# Nanobody substitutions against a DNA methylase domain protein

The nanobody covers a largely helical surface, edged by loops, on a DNA methylase N-4/N-6 domain-containing protein from a marine sediment metagenome. All structures and binding effects here are computed estimates that experiments would have to confirm.

Target sequence: MTKPFAPEFKREEHGWITFPPDQQDRKSLFFPNGVMKHPAKMNFHLQQAIIKYVAEPGNVLLDPFGGTGTLMIAALQGYRVILLEIEDGYHRLQLEAAANLDIQVPGAGQLVTLLHGDNRMLLPIPCNHVITSPPYAQAMKATKVRKRREDAPDNWLVEQDERMLAYSKSPRNISKINPFLYNMEMRKIYQLCYQSLPVGGTMTTVIKDRIVDGKRVYLSKWADKVCKAAGFTLELWEKWKALGHGFTKIAASQGKQVVWDEDILIYRRTT

Starting nanobody: EVQLVESGGGLVQAGGSLRLSCVASGIILQYVYTAWYRQPPGNERDWVATIFLSTKIYADSVKGRFTVSRDNAKNTLYLQMNSLEPEDTATYYCWDELSDIWGQGTLVTVSS

The two are predicted to dock like this:
Amino acid sequence: MTKPFAPEFKREEHGWITFPPDQQDRKSLFFPNGVMKHPAKMNFHLQQAIIKYVAEPGNVLLDPFGGTGTLMIAALQGYRVILLEIEDGYHRLQLEAAANLDIQVPGAGQLVTLLHGDNRMLLPIPCNHVITSPPYAQAMKATKVRKRREDAPDNWLVEQDERMLAYSKSPRNISKINPFLYNMEMRKIYQLCYQSLPVGGTMTTVIKDRIVDGKRVYLSKWADKVCKAAGFTLELWEKWKALGHGFTKIAASQGKQVVWDEDILIYRRTT
Amino acid sequence: EVQLVESGGGLVQAGGSLRLSCVASGIILQYVYTAWYRQPPGNERDWVATIFLSTKIYADSVKGRFTVSRDNAKNTLYLQMNSLEPEDTATYYCWDELSDIWGQGTLVTVSS
């Protein structure tokens, strides 16, 4: 019998799951105020539905794109949590959140491992389940490094080509530059996640498709192809209706094509 | 060790109100999904309400009449039941989703 996913939450007319907003609760927890400004945060109810579906008490949960550290909530429930993060700013927010977590519930910080670095160099890491939402361009800024033409020649910096930014150690930066290079790096990351899991372990990736030149780019289909090639068996593919932001609503009011849904893909290592 | 202890059940006339309590130990109710279920005599357990953080979800049969709440300082879950009907007669249980632990229940009898 197929285990139900998030049966307590309603599905709207397309069959997409609707999760309640979590902003006020996130604000009241252990996260520093800087977290509230970042768009790359998994909804708490979505995350809890994933954990309920895949995990057993005390399991080790890994997020190779740790971001602002939403998965640390699971440490309050006795799970061990491992976060990988390359960006200094996000890692500092994670460190502050973990300190606050340990103050709020003494000992909970001992369940959290925060690794600062390139997930391609840090993986594989033994864990029971990977739960992640890789960054995508609509939520991230790309900063072009320009030449210092006004500077003395001895001190000038070479302007980096946008394709060169795709080779940075931060997977978040590559989502804005080149879809082919992004897919190559994600393939490597998913393969390393497979190596991190025992037989019966899972990887959940939550993916939002993009609009490029007025056309939908199916990043979810690319991820499915890559994860299956890495050796995963697809167990569940659900959609949820993400809460719209002002920018999404503005684009829709202008007649632009927008993506309201996100894909929840749960893979199992069967061999 | 997780323990859940319900109280507040009793006999009440139709149209009346009752507040149930569930005191928890061994878990922090604020950070887990917890729920009220009820078991009418001779029937299976039915879901009543769920609470997690500030989110509250109700079965259609009780929506508008019952309110779930939590006192974090006392680590206690409440169910405020208003406009009670004879069909609400049941043993009421609280449940912790993480541990899958049930309380022993508290009987509510609604007389016509």
């Amino acid at each position: 019998m197929t285990k139900p996913f998030a049966p307590e939450f309603k599905r709207e007319e397309h069959g997409w799951i609707t999760f309640p907003p979590d902003q006020q609760d996130r604000k009241s927890l252990f996260f520093p105020n800087g977290v509230m400004k970042h768009p790359a945060k998994m909804n708490f109810h979505l995350q809890q539905a994933i954990i309920k579906y895949v995990a057993e008490p005390g399991n080790v949960l890994l997020d190779p794109f740790g971001g602002t550290g939403t998965l640390m909530i699971a440490a309050l429930q006795g799970y061990r949590v491992i976060l990988l993060e390359i960006e200094d700013g996000y890692h500092r927010l994670q460190l502050e959140a973990a300190a606050n977590l340990d103050i709020q519930v003494p000992g909970a910080g001992q369940l959290v491992t925060l690794l600062h670095g390139d997930n391609r160099m840090l993986l594989p890491i033994p864990c029971n389940h990977v739960i992640t939402s890789p960054p995508y361009a609509q939520a991230m800024k790309a900063t072009k490094v320009r030449k210092r033409r006004e500077d003395a020649p001895d001190n000038w910096l070479v302007e980096q080509d946008e394709r060169m930014l795709a080779y940075s150690k931060s997977p978040r930066n590559i989502s804005k530059i080149n879809p082919f290079l992004y897919n190559m790096e994600m393939r490597k990351i998913y393969q390393l996640c497979y190596q991190s899991l025992p037989v019966g372990g899972t990887m959940t990736t939550v993916i939002k498709d993009r609009i490029v030149d007025g056309k939908r780019v199916y990043l979810s289909k690319w991820a499915d192809k890559v994860c299956k090639a890495a050796g995963f068996t697809l167990e569940l593919w659900e959609k949820w209706k993400a809460l719209g932001h002002g920018f999404t609503k503005i684009a829709a009011s202008q007649g632009k094509q927008v993506v309201w849904d996100e894909d929840i893909l749960i893979y199992r290592r069967t061999t | 060790e997780v323990q859940l202890v319900e109280s507040g059940g009793g006999l009440v006339q139709a149209g009346g109100s009752l507040r149930l309590s569930c005191v928890a130990s061994g878990i922090i109710l604020q950070y887990v999904y917890t729920a009220w279920y009820r078991q009418p005599p001779g029937n299976e357990r039915d879901w009543v309400a769920t609470i997690f953080l500030s989110t509250k979800i109700y079965a259609d049969s009780v929506k508008g009449r019952f309110t779930v709440s939590r006192d974090n300082a006392k680590n206690t879950l409440y169910l405020q039941m208003n406009s009670l009907e004879p069909e609400d007669t049941a043993t009421y249980y609280c449940w912790d989703e993480l541990s899958d632990i049930w309380g022993q229940g508290t009987l509510v009898t609604v007389s016509s």

Numbering is sequential along each chain, not by an antibody scheme. Substituted residues belong to the binder, and the partners they touch to the target. Each trial modifies the template, the best design so far.

## Trial 1: Y31F+S54V

Tyr31 in CDR1 lies against target Leu29, Leu76, Gln104 and Val105, hydrogen bonding to Gln104; Ser54 in CDR2 hydrogen bonds to Asp25. The pair ranks better and becomes the template. Both side-chain hydrogen bonds disappear, but Phe31 keeps the packing and Val54 settles against Gln24 and Asp25. Nonpolar contact may suit these spots, though neither substitution is isolated.

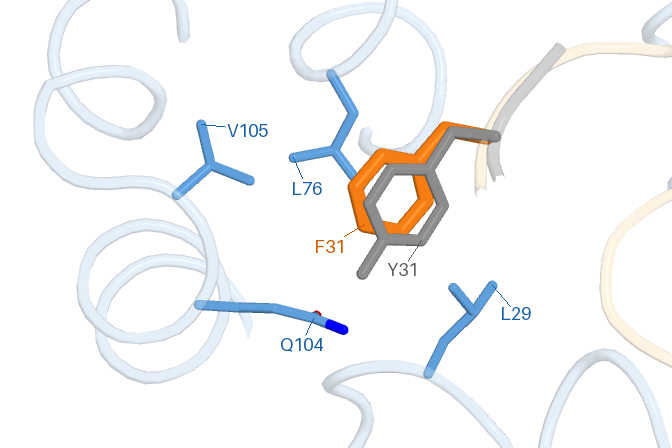
Y31F beside target Leu29, Leu76, Gln104 and Val105, with the old side chain gray, the new one orange and target residues blue. In every panel, a dashed line is a polar contact in that particular model; a bond that most other predictions lack is treated as absent in the text.

## Trial 2: Y33W+F52A

Tyr33 in CDR1 touches target Phe9 and Gln48 and hydrogen bonds to His45; Phe52 in CDR2 rests on His45 and Gln48. Predicted affinity is far lower. No reliable binding pose emerges, so crowding by tryptophan and a cavity left by alanine are only possible explanations.

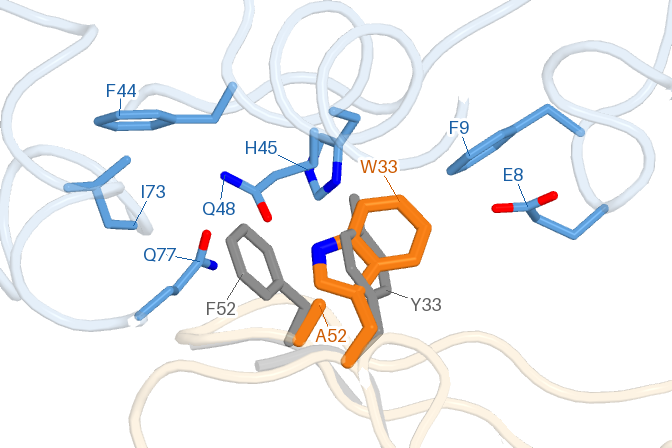
Y33W+F52A laid onto the template's pose, near target Phe9, His45 and Gln48.

## Trial 3: I57E

Ile57 in CDR2 only grazes target Phe9 and Pro20. The substitution is predicted to impair binding. Glutamate just brushes Pro20, and its charge may be unwelcome beside these nonpolar residues.

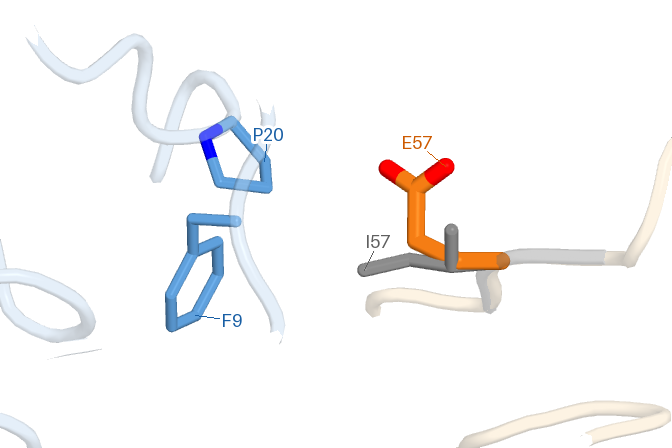
I57E near target Phe9 and Pro20.

## Trial 4: F52K+T55V

Phe52 lies on target His45 and Gln48, while Thr55 in CDR2 touches Pro20 and His45 and hydrogen bonds to Asp25. This variant ranks far worse. The model cannot place it with confidence; losing the ring, losing the hydroxyl or burying a charge could each contribute.

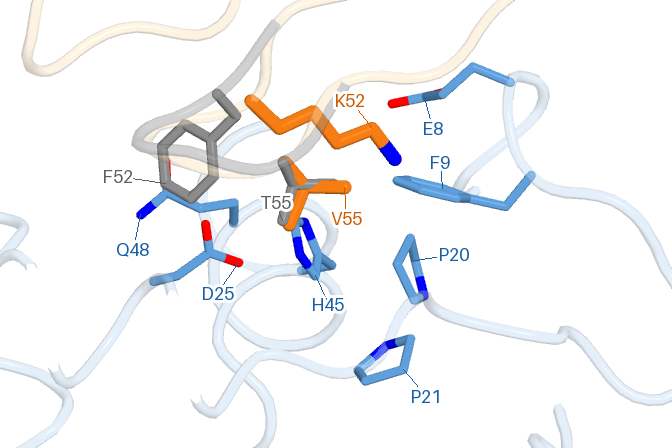
F52K+T55V laid onto the template's pose, near target Pro20, Asp25, His45 and Gln48.

## Trial 5: F31Y+V32Y

Phe31 occupies the target patch around Leu29 and Leu76, and neighboring Val32 skims Gln77. The variant is predicted to bind more weakly. Tyr31 regains the Gln104 hydrogen bond and Tyr32 bonds to the Gln77 backbone, but position 31 leaves Leu29 and binder Ile28 leaves Val105. The polar gains apparently do not repay the lost packing.

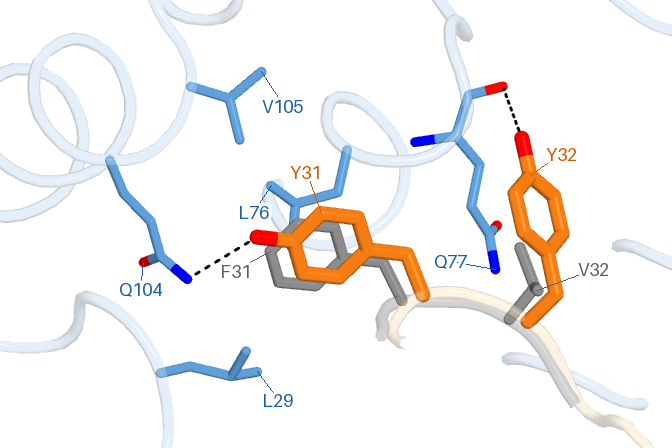
F31Y+V32Y beside target Leu29, Leu76, Gln77, Gln104 and Val105.

## Trial 6: Q30A

Gln30 in CDR1 makes only glancing contact with target Gln104. Alanine is inferior by the score. It has no lasting target contact, but so small a change hardly explains the result.

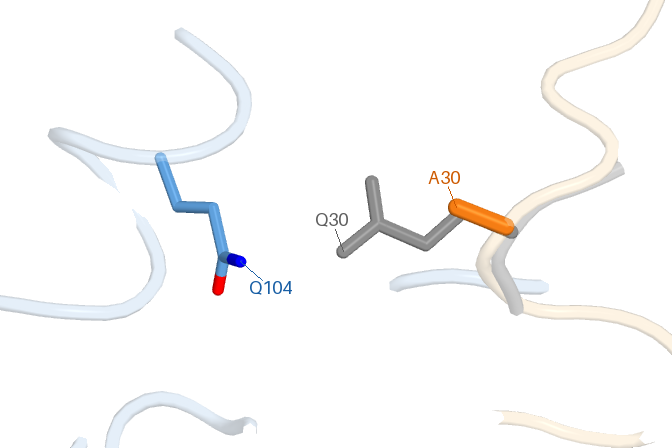
Q30A near target Gln104.

## Trial 7: Y33Q

Tyr33 spans target Phe9, His45 and Gln48. With glutamine there, predicted affinity is lower. Gln33 trades those contacts for a hydrogen bond to Glu8, and binder Phe52 loses His45, suggesting that the hold on Phe9 and His45 is worth more.

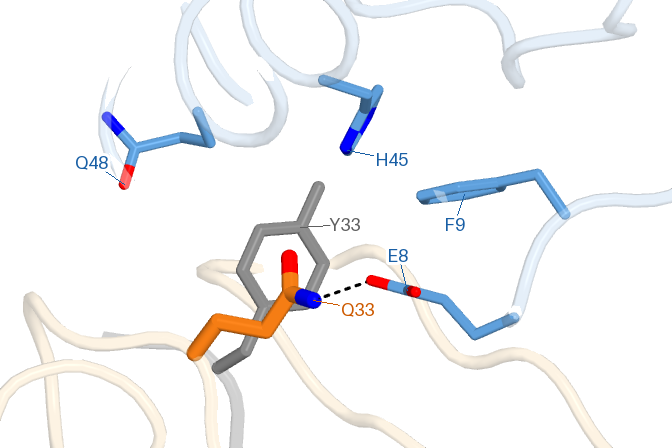
Y33Q among target Glu8, Phe9, His45 and Gln48.

## Trial 8: E97Y

Glu97 in CDR3 forms a salt bridge with target Lys52 but sits near the like-charged Glu8. Tyrosine ranks far better, and this design becomes the template. Tyr97 lies against Glu8, Gln48, Ala49 and Lys52, with a backbone hydrogen bond to Lys52, while binder Leu98 gains Ile51 and Lys52. Broader packing and relief of charge repulsion probably outweigh the lost bridge.

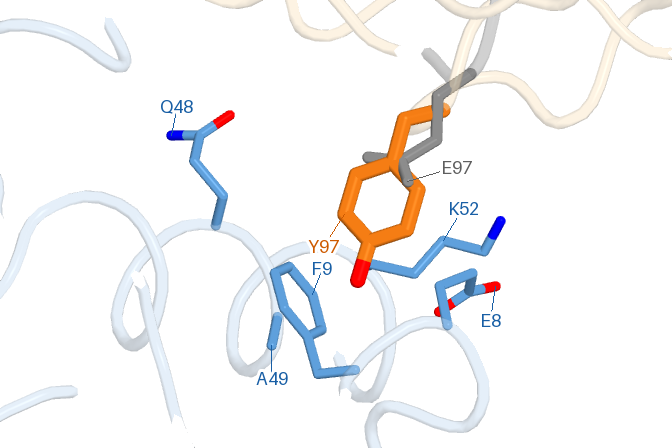
E97Y among target Glu8, Gln48, Ala49 and Lys52.

## Trial 9: V54I+Y97D

Val54 touches target Gln24 and Asp25; Tyr97 reaches from Glu8 to Lys52. The pair is predicted to bind far more weakly. Ile54 keeps valine's contacts, whereas Asp97 bridges to Lys52, loses Gln48 and Ala49, and returns negative charge beside Glu8. Position 97 is thus the likelier cause.

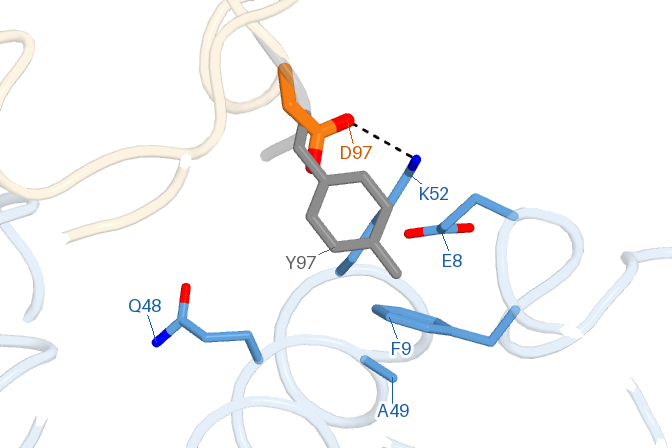
Y97D among target Glu8, Gln48, Ala49 and Lys52.

## Trial 10: L53Y

Leu53 in CDR2 nestles against target Asp25, Leu29 and Ile73. Predicted affinity falls sharply. Tyr53 hydrogen bonds to the backbone of target Ser28 but loses Ile73, and binder Thr55 leaves Pro20. The ring may be too bulky for this site.

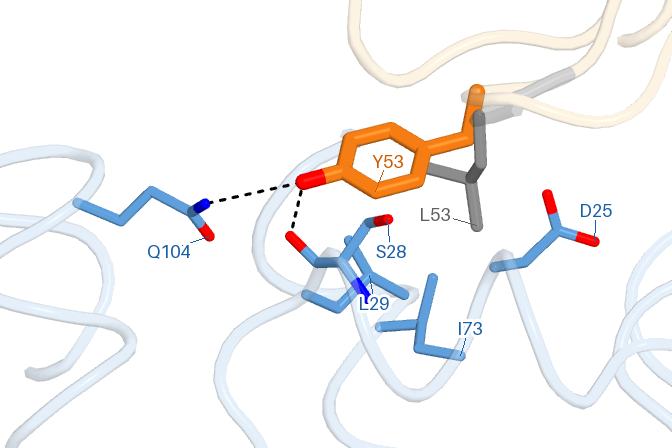
L53Y beside target Asp25, Ser28, Leu29 and Ile73.

## Trial 11: V54S+Y97Q

Val54 rests on target Gln24 and Asp25, and Tyr97 on Glu8, Gln48, Ala49 and Lys52. The result is far inferior by the score. Ser54 exchanges packing for a side-chain hydrogen bond to Asp25, and Gln97 touches only Lys52. Although both changes may contribute, a neutral residue at 97 seems insufficient without the ring's coverage.

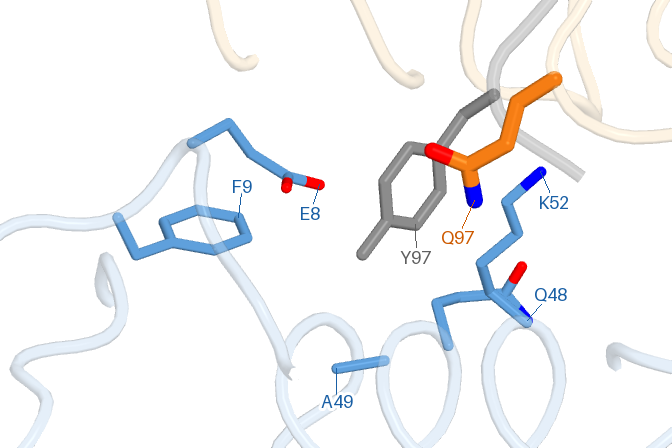
Y97Q among target Glu8, Gln48, Ala49 and Lys52.

## Trial 12: D100H

In the template, Asp100 of CDR3 forms a salt bridge with target Lys52. Histidine is predicted to impair binding severely. His100 finds no stable partner, binder Tyr97 loses Gln48, and binder Leu53 loses Ile73. The cost may reflect this wider shift as well as the missing bridge.

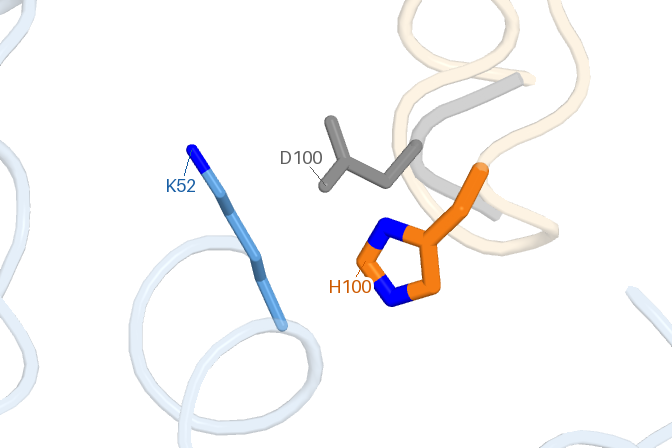
D100H near target Lys52.

## Trial 13: L53F+D100E

Leu53 contacts target Asp25, Leu29 and Ile73, while Asp100 pairs with Lys52. The combination ranks far worse. Glu100 preserves the bridge and Phe53 adds Phe44, but binder Thr55 stops packing against Pro20 and His45. A ring at 53 may again displace its CDR2 neighbors, though the longer acid could also matter.

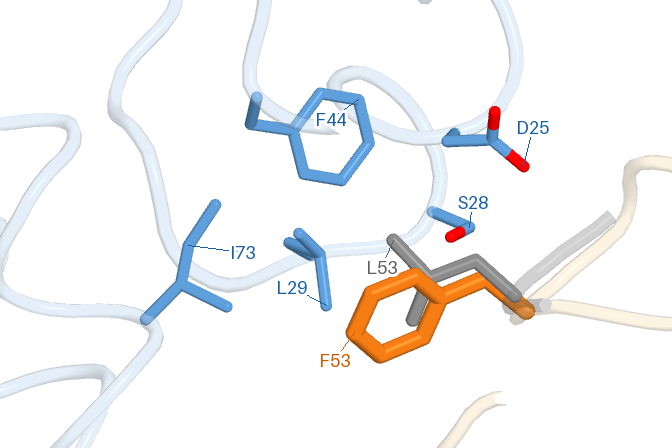
L53F beside target Asp25, Leu29, Phe44 and Ile73.

## Trial 14: F52Y+Y97W

Phe52 now sits among target Phe44, His45, Gln48 and Ile73, and Tyr97 covers Glu8, Gln48, Ala49 and Lys52. Predicted affinity is much lower. Trp97 keeps that coverage and hydrogen bonds to Glu8, but Tyr52 retains only His45, with a new hydrogen bond. The added hydroxyl at 52 may fit poorly in a partly hydrophobic site.

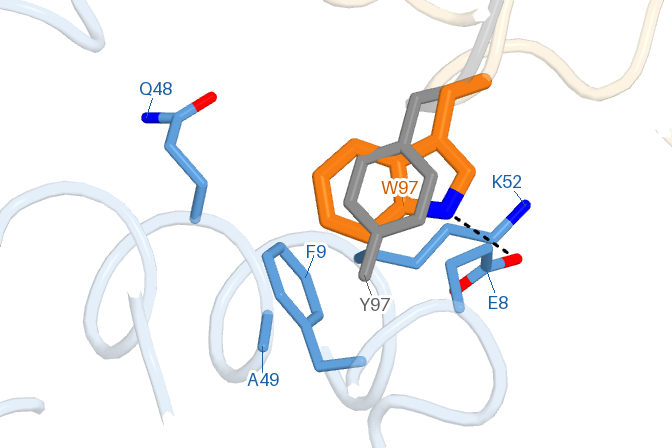
Y97W among target Glu8, Gln48, Ala49 and Lys52.

## Trial 15: Y33V+L98F

Tyr33 contacts target Phe9, His45 and Gln48; Leu98 in CDR3 contacts Ile51, Lys52 and Gln77. The variant is predicted to bind much more weakly. Phe98 adds Gln48 and Tyr79, but Val33 reaches only Gln48 and binder Tyr97 loses Ala49. Either the short valine or crowding by the new ring could be responsible.

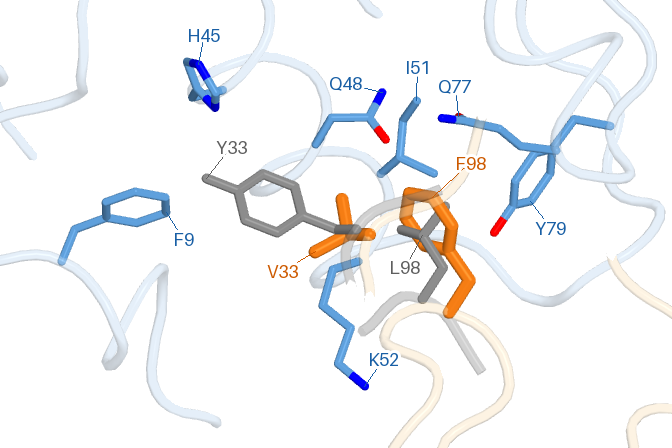
Y33V+L98F near target Phe9, His45, Gln48, Ile51, Lys52 and Tyr79.

## Trial 16: Y97W+L98Q

Tyr97 and Leu98 together cover target Glu8, Gln48, Ala49, Ile51, Lys52 and Gln77. Replacing both ranks worse. Trp97 again keeps tyrosine's contacts, while Gln98 abandons Ile51, Lys52 and Gln77 to hydrogen bond with Tyr79, and binder Asp100 loses its salt bridge. Lost leucine packing is a plausible cause, but tryptophan is never tested alone.

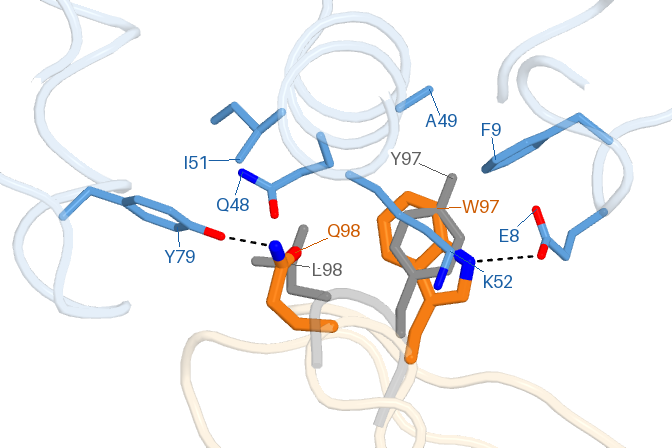
Y97W+L98Q near target Glu8, Gln48, Ile51, Lys52 and Tyr79.

## Trial 17: Y33R+S99R

Tyr33 touches target Phe9, His45 and Gln48, whereas Ser99 in CDR3 has no consistent partner. The pair is predicted to improve binding and becomes the template. Arg33 keeps Phe9 and the His45 hydrogen bond, and Arg99 reaches target Pro57 and bonds to the Gln77 backbone. Binder Tyr97 gains a hydrogen bond to Glu8, although Asp100 loses its bridge. Arginine's length and polar tip may suit both sites, but the credit cannot be divided.

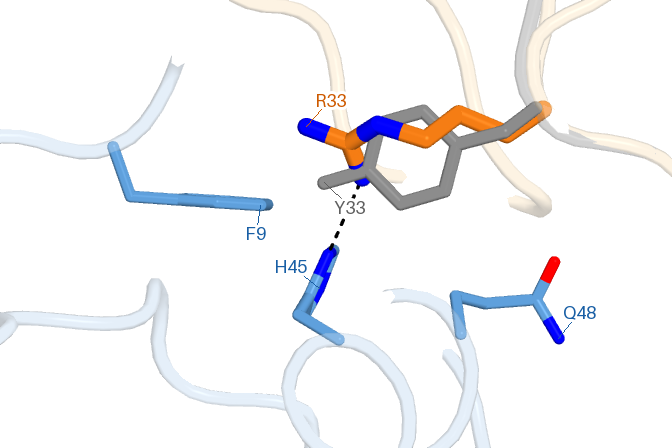
Y33R beside target Phe9, His45 and Gln48.

## The final design

The best design carries Y31F+Y33R+S54V+E97Y+S99R. It ranks far better than the start, and its interface is predicted with confidence.

Final sequence: EVQLVESGGGLVQAGGSLRLSCVASGIILQFVRTAWYRQPPGNERDWVATIFLVTKIYADSVKGRFTVSRDNAKNTLYLQMNSLEPEDTATYYCWDYLRDIWGQGTLVTVSS

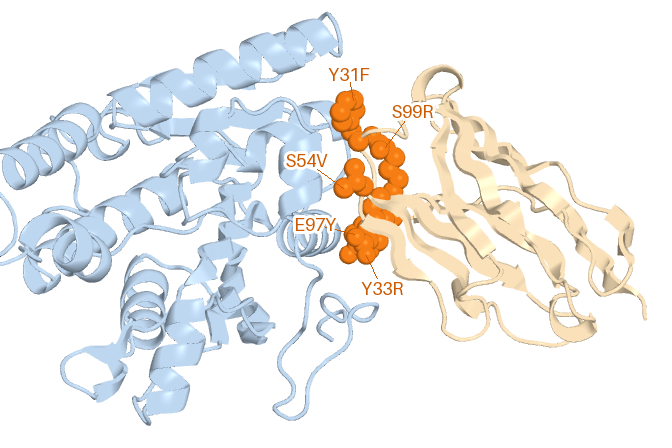
The final complex, with the target pale blue, the binder pale orange and side chains that differ from the start as orange spheres.

## What the predictions favor

The clearest preference is for tyrosine at binder position 97, covering target Glu8, Gln48, Ala49 and Lys52. In CDR2, the predictions favor Phe52 against Phe44, His45 and Gln48, a compact Leu53 against Leu29 and Ile73, and Val54 and Thr55 beside Asp25. In CDR1, they favor a nonpolar ring at 31 and a side chain at 33 that both reaches Phe9 and hydrogen bonds to His45. Leu98 against Ile51 and Arg99 near the Gln77 backbone complete the interface. Apart from Tyr97 and Leu53, these preferences rest largely on paired substitutions.

The predictions argue against acids at binder positions 57 and 97, rings at 53, alanine at 30 and histidine at 100, even though the Asp100 salt bridge itself appears dispensable. On this surface, a hydrogen bond or salt bridge gained at the expense of packing is generally predicted to be a poor trade.